User: How does an antibody grip a site where strand backbone, histidines and tyrosines lie beside a lysine-bearing helix? The target is a bacterial HicA-family addiction module toxin.

Target: MSERLPSLTPKQVLKALTRKEAGFYIHHVSASGHRYLAHPDDPSIRVVIPFHTRELPRGTLHSILKQAKLSREEFLDLLRG

Starting Fv: VH: EVKLEESGGGLVQPGGSMKLSCVASGFDFDKIMINWVRQSPEKGLEWVAEIQDPGDDDVTYYAESVKGRFTISSDKSKRSVYLQMNNLRAEDTGIYFCSLRYDFKGYWGQGTLVTVSS VL: QAVVTQESALTTSPGETVTLTCRSSTGGVGFGDSVNWVQEKPDHLFTGLIGGTTDRVPGVPARFSGSLIGDKAALTITGAQTDDEAIYFCALLYRRFLVFGGGTKLTVL

The two are predicted to dock like this:
């Protein structure tokens, strides 16, 4: 049974994706503060994280996971370490 | 006004240690990625290390040639990034530049010379 | 392991247009590689010119422009000046590493 995604800030999502197990890295930070992530094993991956202190809207979080080609369960495992 | 200032270079014997500093002013420290790049006659420009998200999670990456010997770190309150270099070798000799990426663009300091010689 | 290749040397004259290229051993260069162009002048003075493949660093003269031409990145100097004589490096982000080319020595005669 899949767990629901928790409410998360951009910083929490960034931390999870940049863990060694996931391997995403920050390719660029825009002047507005958006983080653009890439992955060394799949050049088609482009993830954009709007960067602010508030929790991400659920639709935005879903879009991030789609961009990262991560399932909900894979992402929850990254959050838990 | 964007400024990068490196310091801490000098002469050191093989096997020794040295710590370089880079002060980055005129940037939003939350929006930069800071690199150390070295230049030598033999190898030209060579990337050494990068710190992403400085002052928070300090996500770090290293060139294979320095992994295990060099450590990049930051101090957000001083707007500074450091390169701790241990077990130095003659091939580490070069001019070390602090280079940062901000809004797609690269900015460079004036460099600090590191000479590893007996 | 990526190798970035640039012309070793080019010669131009004042007022001419010259184009420097930057090629990757790992395939064609695209906007996702976020190409940077850097100028080196004597006493190891490095100045960023172009970032994000096309974006001029603030303060860089408009005669410098970055682009993609075919499978390469390009730096074009439109109306070269004698003080443009320098070494020009390209750098691109391969996976998570910055990879520099060997530099192009531009002579303006």
């Amino acid at each position: 049974m899949s767990e629901r995604l928790p409410s998360l800030t951009p910083k929490q999502v960034l931390k999870a994706l940049t863990r060694k197990e996931a391997g995403f890295y920050i390719h660029h930070v825009s002047a507005s503060g958006h983080r653009y992530l890439a992955h060394p094993d799949d050049p088609s991956i482009r993830v954009v994280i709007p960067f602010h202190t508030r929790e991400l809207p659920r639709g935005t979080l879903h879009s991030i996971l789609k961009q990262a080609k991560l399932s909900r369960e894979e992402f929850l495992d990254l959050l838990r370490g | 006004e964007v400024k990068l200032e490196e310091s801490g270079g000098g002469l050191v014997q093989p096997g020794g240690s040295m710590k370089l500093s880079c002060v980055a002013s005129g940037f939003d420290f939350d929006k930069i990625m800071i690199n150390w790049v070295r230049q030598s006659p033999e190898k030209g420009l060579e990337w050494v290390a990068e710190i992403q998200d400085p002052g928070d999670d300090d996500v770090t990456y290293y060139a294979e040639s320095v992994k295990g010997r060099f450590t990049i770190s930051s101090d957000k309150s001083k707007r500074s990034v450091y390169l701790q270099m241990n077990n130095l070798r003659a091939e580490d000799t070069g001019i070390y530049f602090c280079s940062l990426r901000y809004d797609f663009k690269g900015y460079w300091g004036q460099g600090t010379l590191v000479t590893v010689s007996s | 392991q990526a190798v970035v290749t640039q012309e070793s040397a080019l010669t131009t004259s004042p007022g001419e247009t010259v184009t420097l290229t930057c090629r990757s051993s790992t395939g064609g260069v695209g906007f996702g590689d976020s190409v940077n162009w850097v100028q080196e002048k004597p006493d190891h003075l490095f100045t960023g010119l172009i970032g994000g493949t096309t974006d001029r660093v603030p303060g860089v003269p408009a005669r410098f422009s970055g682009s993609l031409i075919g499978d390469k990145a390009a730096l074009t100097i439109t109306g070269a000046q004698t003080d443009d004589e320098a070494i020009y490096f390209c750098a691109l982000l391969y996976r998570r590493f910055l990879v520099f080319g060997g530099g192009t020595k531009l002579t303006v005669l």

Advisor: It needs to satisfy polar groups while covering rings and aliphatic surfaces. Every structure and binding effect here is computed, reflecting how a structure predictor rates the interface, with nothing measured. Numbering is sequential along each chain.

User: What do heavy-chain Asp56Trp and light-chain Leu93Ile do together?

Advisor: Computed binding goes up, and this variant becomes the baseline. Asp56 forms a salt bridge with target Lys11, whereas Trp56 lies against helix residues Lys11, Leu14 and Lys15, plausibly covering their hydrocarbon portions. Ile93 keeps leucine's contact with target His27 and adds Tyr25. Neither substitution can be credited alone.

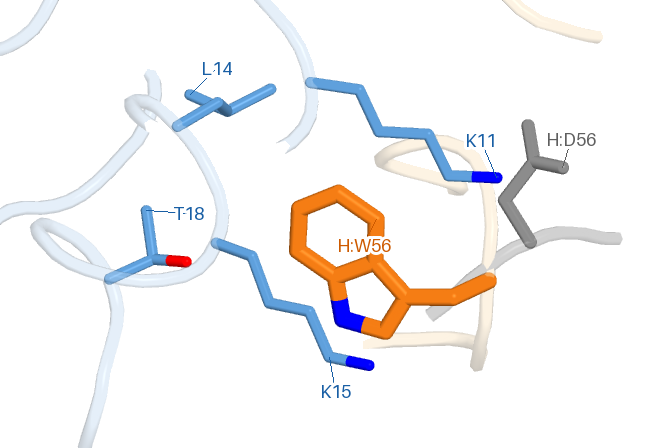
Heavy-chain Asp56Trp, old side chain gray and new orange, with target Lys11, Leu14, Lys15 and Thr18 in blue. In every panel, a dashed line is a polar contact in that particular model; a bond that most other predictions lack is treated as absent in the text.

User: What about heavy-chain Gln52Trp?

Advisor: It is far inferior by the score. In CDR-H2, Gln52 hydrogen-bonds to the backbone of target Ile26. Tryptophan touches target Leu14, Ile26 and Arg35 but loses that bond, suggesting that extra surface cannot replace it.

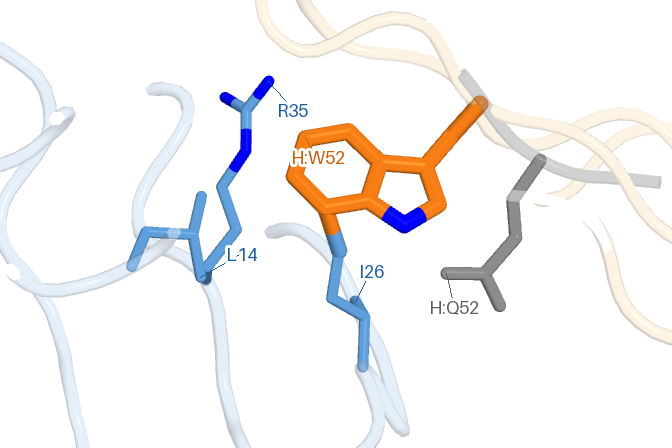
Heavy-chain Gln52Trp with target Leu14, Ile26 and Arg35.

User: And heavy-chain Gln52Ile with light-chain Asp55Asn?

Advisor: Computed binding goes down sharply. Isoleucine cannot make glutamine's side-chain hydrogen bond, while Asp55, in CDR-L2, has no consistent target contact to lose. The variant's placement is too uncertain to describe new contacts.

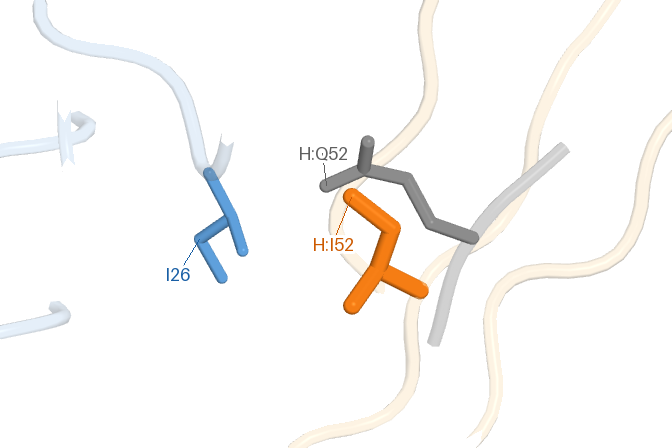
Heavy-chain Gln52Ile with target Ile26.

User: What does heavy-chain Gln52Ile do alone?

Advisor: It too is far inferior by the score. Isoleucine rests against target Ile26 without bonding to its backbone, and heavy-chain Asp103 loses contact with target Ser30. This substitution suffices for a large loss, probably through the missing amide.

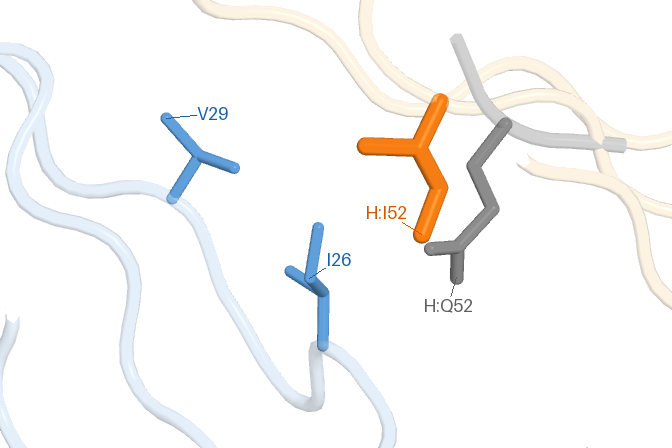
Heavy-chain Gln52Ile with target Ile26 and Val29.

User: How does heavy-chain Asp53Gly fare?

Advisor: Computed binding drops steeply. Asp53 pairs with target Arg35 in the starting design, but has no persistent partner in the baseline, and neither does glycine. Direct contacts therefore leave the loss unexplained. Glycine may loosen CDR-H2, where Trp56 loses target Lys15.

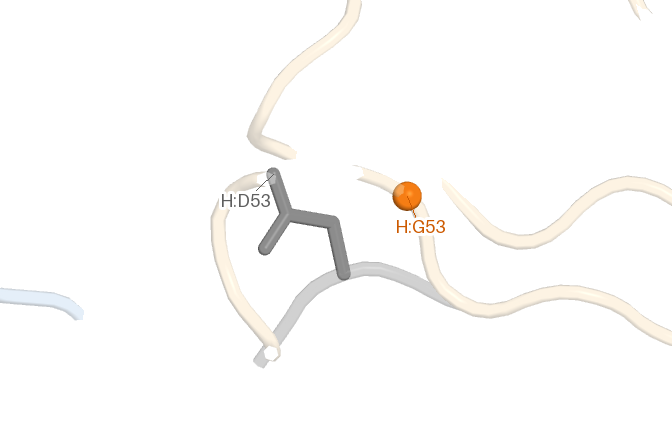
Heavy-chain Asp53Gly, with the old binder overlaid on the new pose.

User: What about heavy-chain Phe104Tyr with light-chain Ser34Pro?

Advisor: The pair is inferior by the score. Phe104, in CDR-H3, nestles against target His28, Ser30 and Tyr36; tyrosine retains only His28, perhaps because its hydroxyl fits poorly. In CDR-L1, Ser34 grazes target His27 and His28, while proline contacts His27. Either substitution could be responsible.

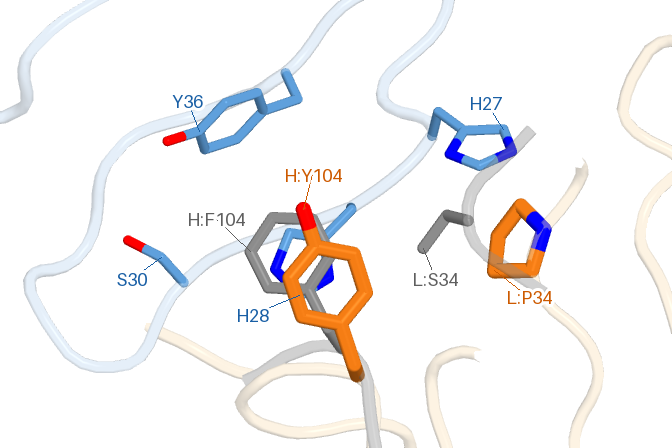
Heavy-chain Phe104Tyr and light-chain Ser34Pro with target His27, His28, Ser30 and Tyr36.

User: And heavy-chain Tyr102Arg with light-chain Gly32Pro?

Advisor: Computed binding goes down. Tyr102 brushes target Val29 and Ala31, whereas arginine finds no lasting partner. Gly32's backbone hydrogen bond to target Arg46 gives way to one from Pro32's backbone to target His27, plus contact with Pro43. The binder also shifts on the target, further obscuring the cause.

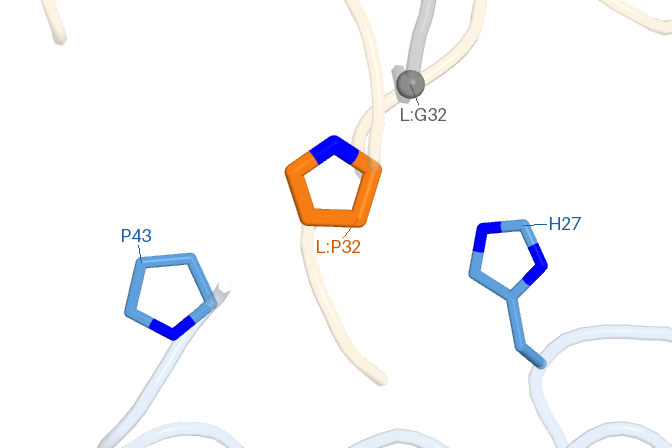
Light-chain Gly32Pro with target His27 and Pro43, the old binder overlaid on the new pose.

User: What happens with light-chain Ser34Val and Ile93Val?

Advisor: This variant is inferior by the score. Val34 meets target His27 and His28 more fully than serine does, but Val93 keeps only His27 and loses target Tyr25. The shorter reach at 93 may outweigh any gain at 34, though the effects are not separated.

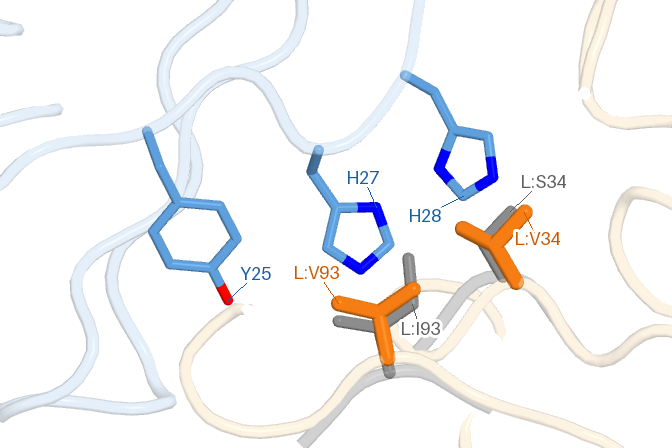
Light-chain Ser34Val and Ile93Val with target Tyr25, His27 and His28.

User: How about heavy-chain Phe104Arg?

Advisor: Computed binding falls. Arginine keeps target His28 but loses Ser30 and Tyr36, and heavy-chain Arg101 loses its bond to the target His27 backbone. A salt bridge between heavy-chain Asp53 and target Arg35 returns without rescuing the variant. A flexible cation seems a poor substitute for the ring.

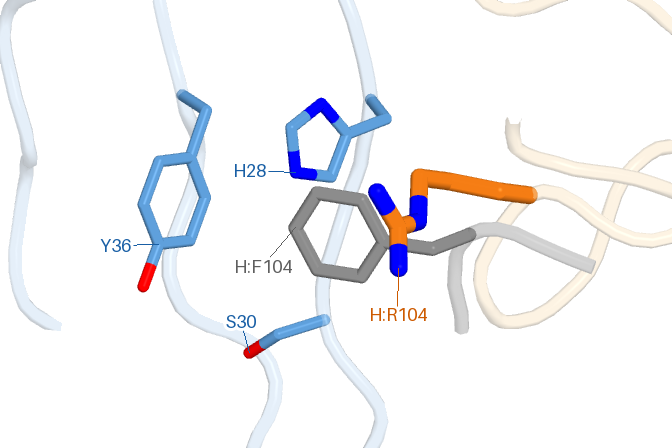
Heavy-chain Phe104Arg with target His28, Ser30 and Tyr36.

User: And heavy-chain Phe104Ile?

Advisor: By the score, it is far inferior. Isoleucine likewise retains only target His28, so hydrophobicity without phenylalanine's flat shape and reach appears insufficient. The contacts do not explain why it costs more than arginine.

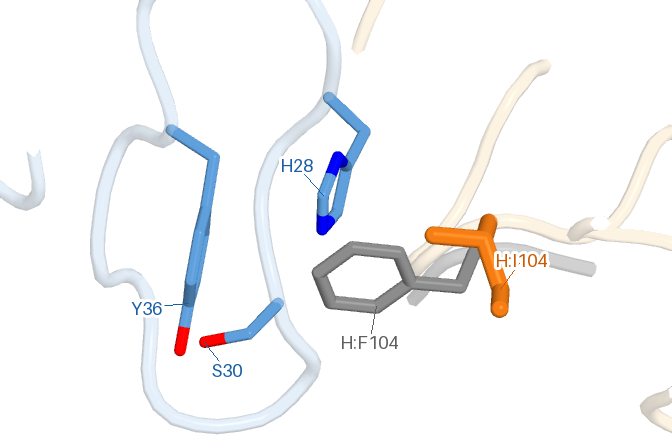
Heavy-chain Phe104Ile with target His28, Ser30 and Tyr36.

User: What does light-chain Gly32Trp do?

Advisor: Computed binding goes down. Tryptophan leans against target Tyr36 and Arg46, but glycine's backbone bond to Arg46 disappears. As with proline, the loop may lose a conformation that glycine allows.

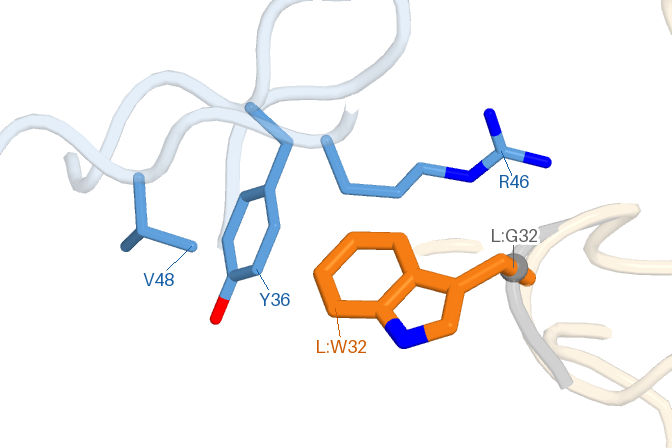
Light-chain Gly32Trp with target Tyr36, Arg46 and Val48.

User: What about heavy-chain Gln52Leu with the light-chain reversion Ile93Leu?

Advisor: The combination is far inferior by the score. No reliable arrangement emerges, so the fate of Ile93's contacts with target Tyr25 and His27 is unknown. Losing Gln52's bond to target Ile26 is a likely contributor, given the other substitutions there.

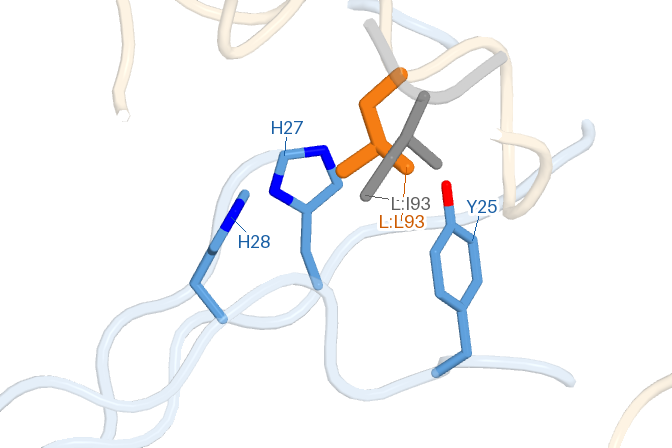
Light-chain Ile93Leu with target Tyr25, His27 and His28, the variant overlaid on the earlier pose.

User: And heavy-chain Tyr102Trp with light-chain Arg96Ile?

Advisor: Computed binding goes down greatly. Arg96, in CDR-L3, lies along target Tyr25 and hydrogen-bonds to it through its own backbone, while Tyr102 only skims the target. Branched isoleucine or bulky tryptophan might disturb the fit, but the modelled complex is too uncertain to tell.

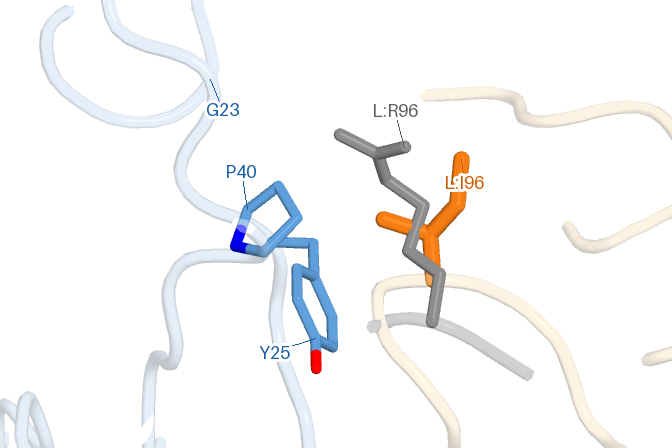
Light-chain Arg96Ile with target Gly23, Tyr25 and Pro40.

User: How does light-chain Arg95Thr fare?

Advisor: It is inferior by the score. Arg95 touches target Pro40, bonds to its backbone and forms a salt bridge with Asp41. Threonine still touches Pro40 and gains a backbone bond to target Tyr25, but loses both earlier polar links, presumably lacking the length and charge.

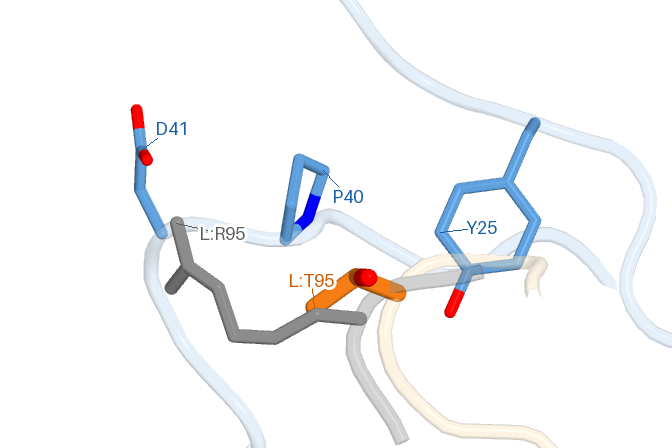
Light-chain Arg95Thr with target Tyr25, Pro40 and Asp41.

User: What about heavy-chain Lys31Asn?

Advisor: Computed binding declines. In CDR-H1, Lys31 stretches across target Val29 and Gly33 and bonds to the Ala31 backbone. Asparagine instead bonds to target Arg35, while heavy-chain Asp30 loses its own bond there. The shorter side chain apparently cannot span the same stretch.

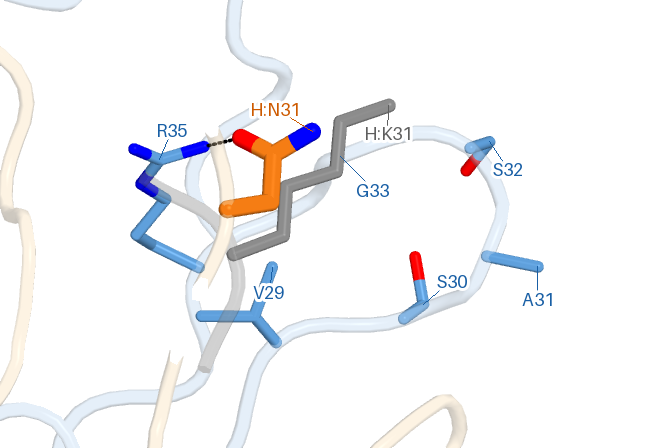
Heavy-chain Lys31Asn with target Val29, Ala31, Gly33 and Arg35.

User: And light-chain Ser34Tyr?

Advisor: It is superior by the score and becomes the baseline. Where serine only grazes target His27 and His28, tyrosine settles against both and reaches Tyr36. Heavy-chain Met33 gains target Val29, although heavy-chain Lys31 loses target Gly33 and light-chain Gly32 loses its bond to target Arg46. The ring plausibly spans an aromatic patch that proline and valine only partly cover.

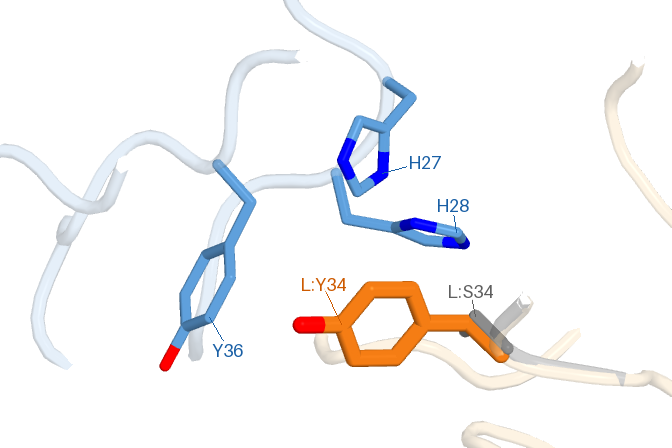
Light-chain Ser34Tyr with target His27, His28 and Tyr36.

User: Which design is best overall?

Advisor: The one carrying heavy-chain Asp56Trp with light-chain Leu93Ile and Ser34Tyr. It is far superior to the start by the score, and its interface is predicted with moderate confidence.

Final Fv: VH: EVKLEESGGGLVQPGGSMKLSCVASGFDFDKIMINWVRQSPEKGLEWVAEIQDPGWDDVTYYAESVKGRFTISSDKSKRSVYLQMNNLRAEDTGIYFCSLRYDFKGYWGQGTLVTVSS VL: QAVVTQESALTTSPGETVTLTCRSSTGGVGFGDYVNWVQEKPDHLFTGLIGGTTDRVPGVPARFSGSLIGDKAALTITGAQTDDEAIYFCALIYRRFLVFGGGTKLTVL

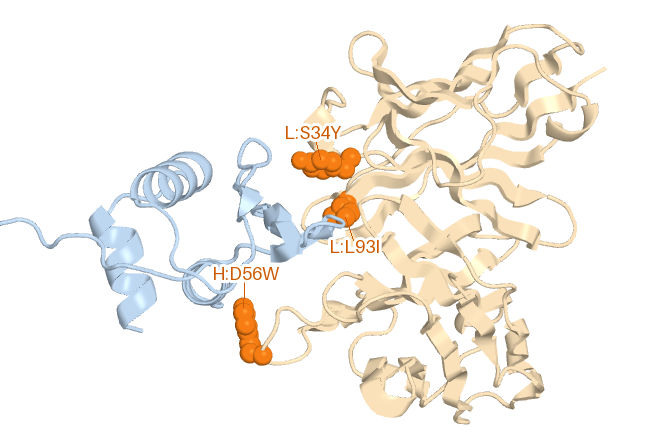
The final complex, target pale blue and binder pale orange, with substituted side chains as orange spheres.

User: What does this target want from a binder?

Advisor: The predictions favor hydrogen bonds to the target backbone from Ile26 to Ala31, supplied by heavy-chain Gln52, Arg101, Asp103 and Lys31. Around these they favor rings, with heavy-chain Phe104 and light-chain Tyr34 against target His28 and Tyr36. Heavy-chain Trp56 on the helix and light-chain Ile93 by target His27 are supported as a pair. Long arginines at light-chain 95 and 96 reach target Pro40 and Tyr25.

They disfavor trading heavy-chain Gln52's amide for hydrophobic bulk, replacing heavy-chain Phe104, or shortening heavy-chain Lys31 or light-chain Arg95. They also argue against glycine at heavy-chain 53 and bulk at light-chain 32, where loop shape may matter more than direct contact.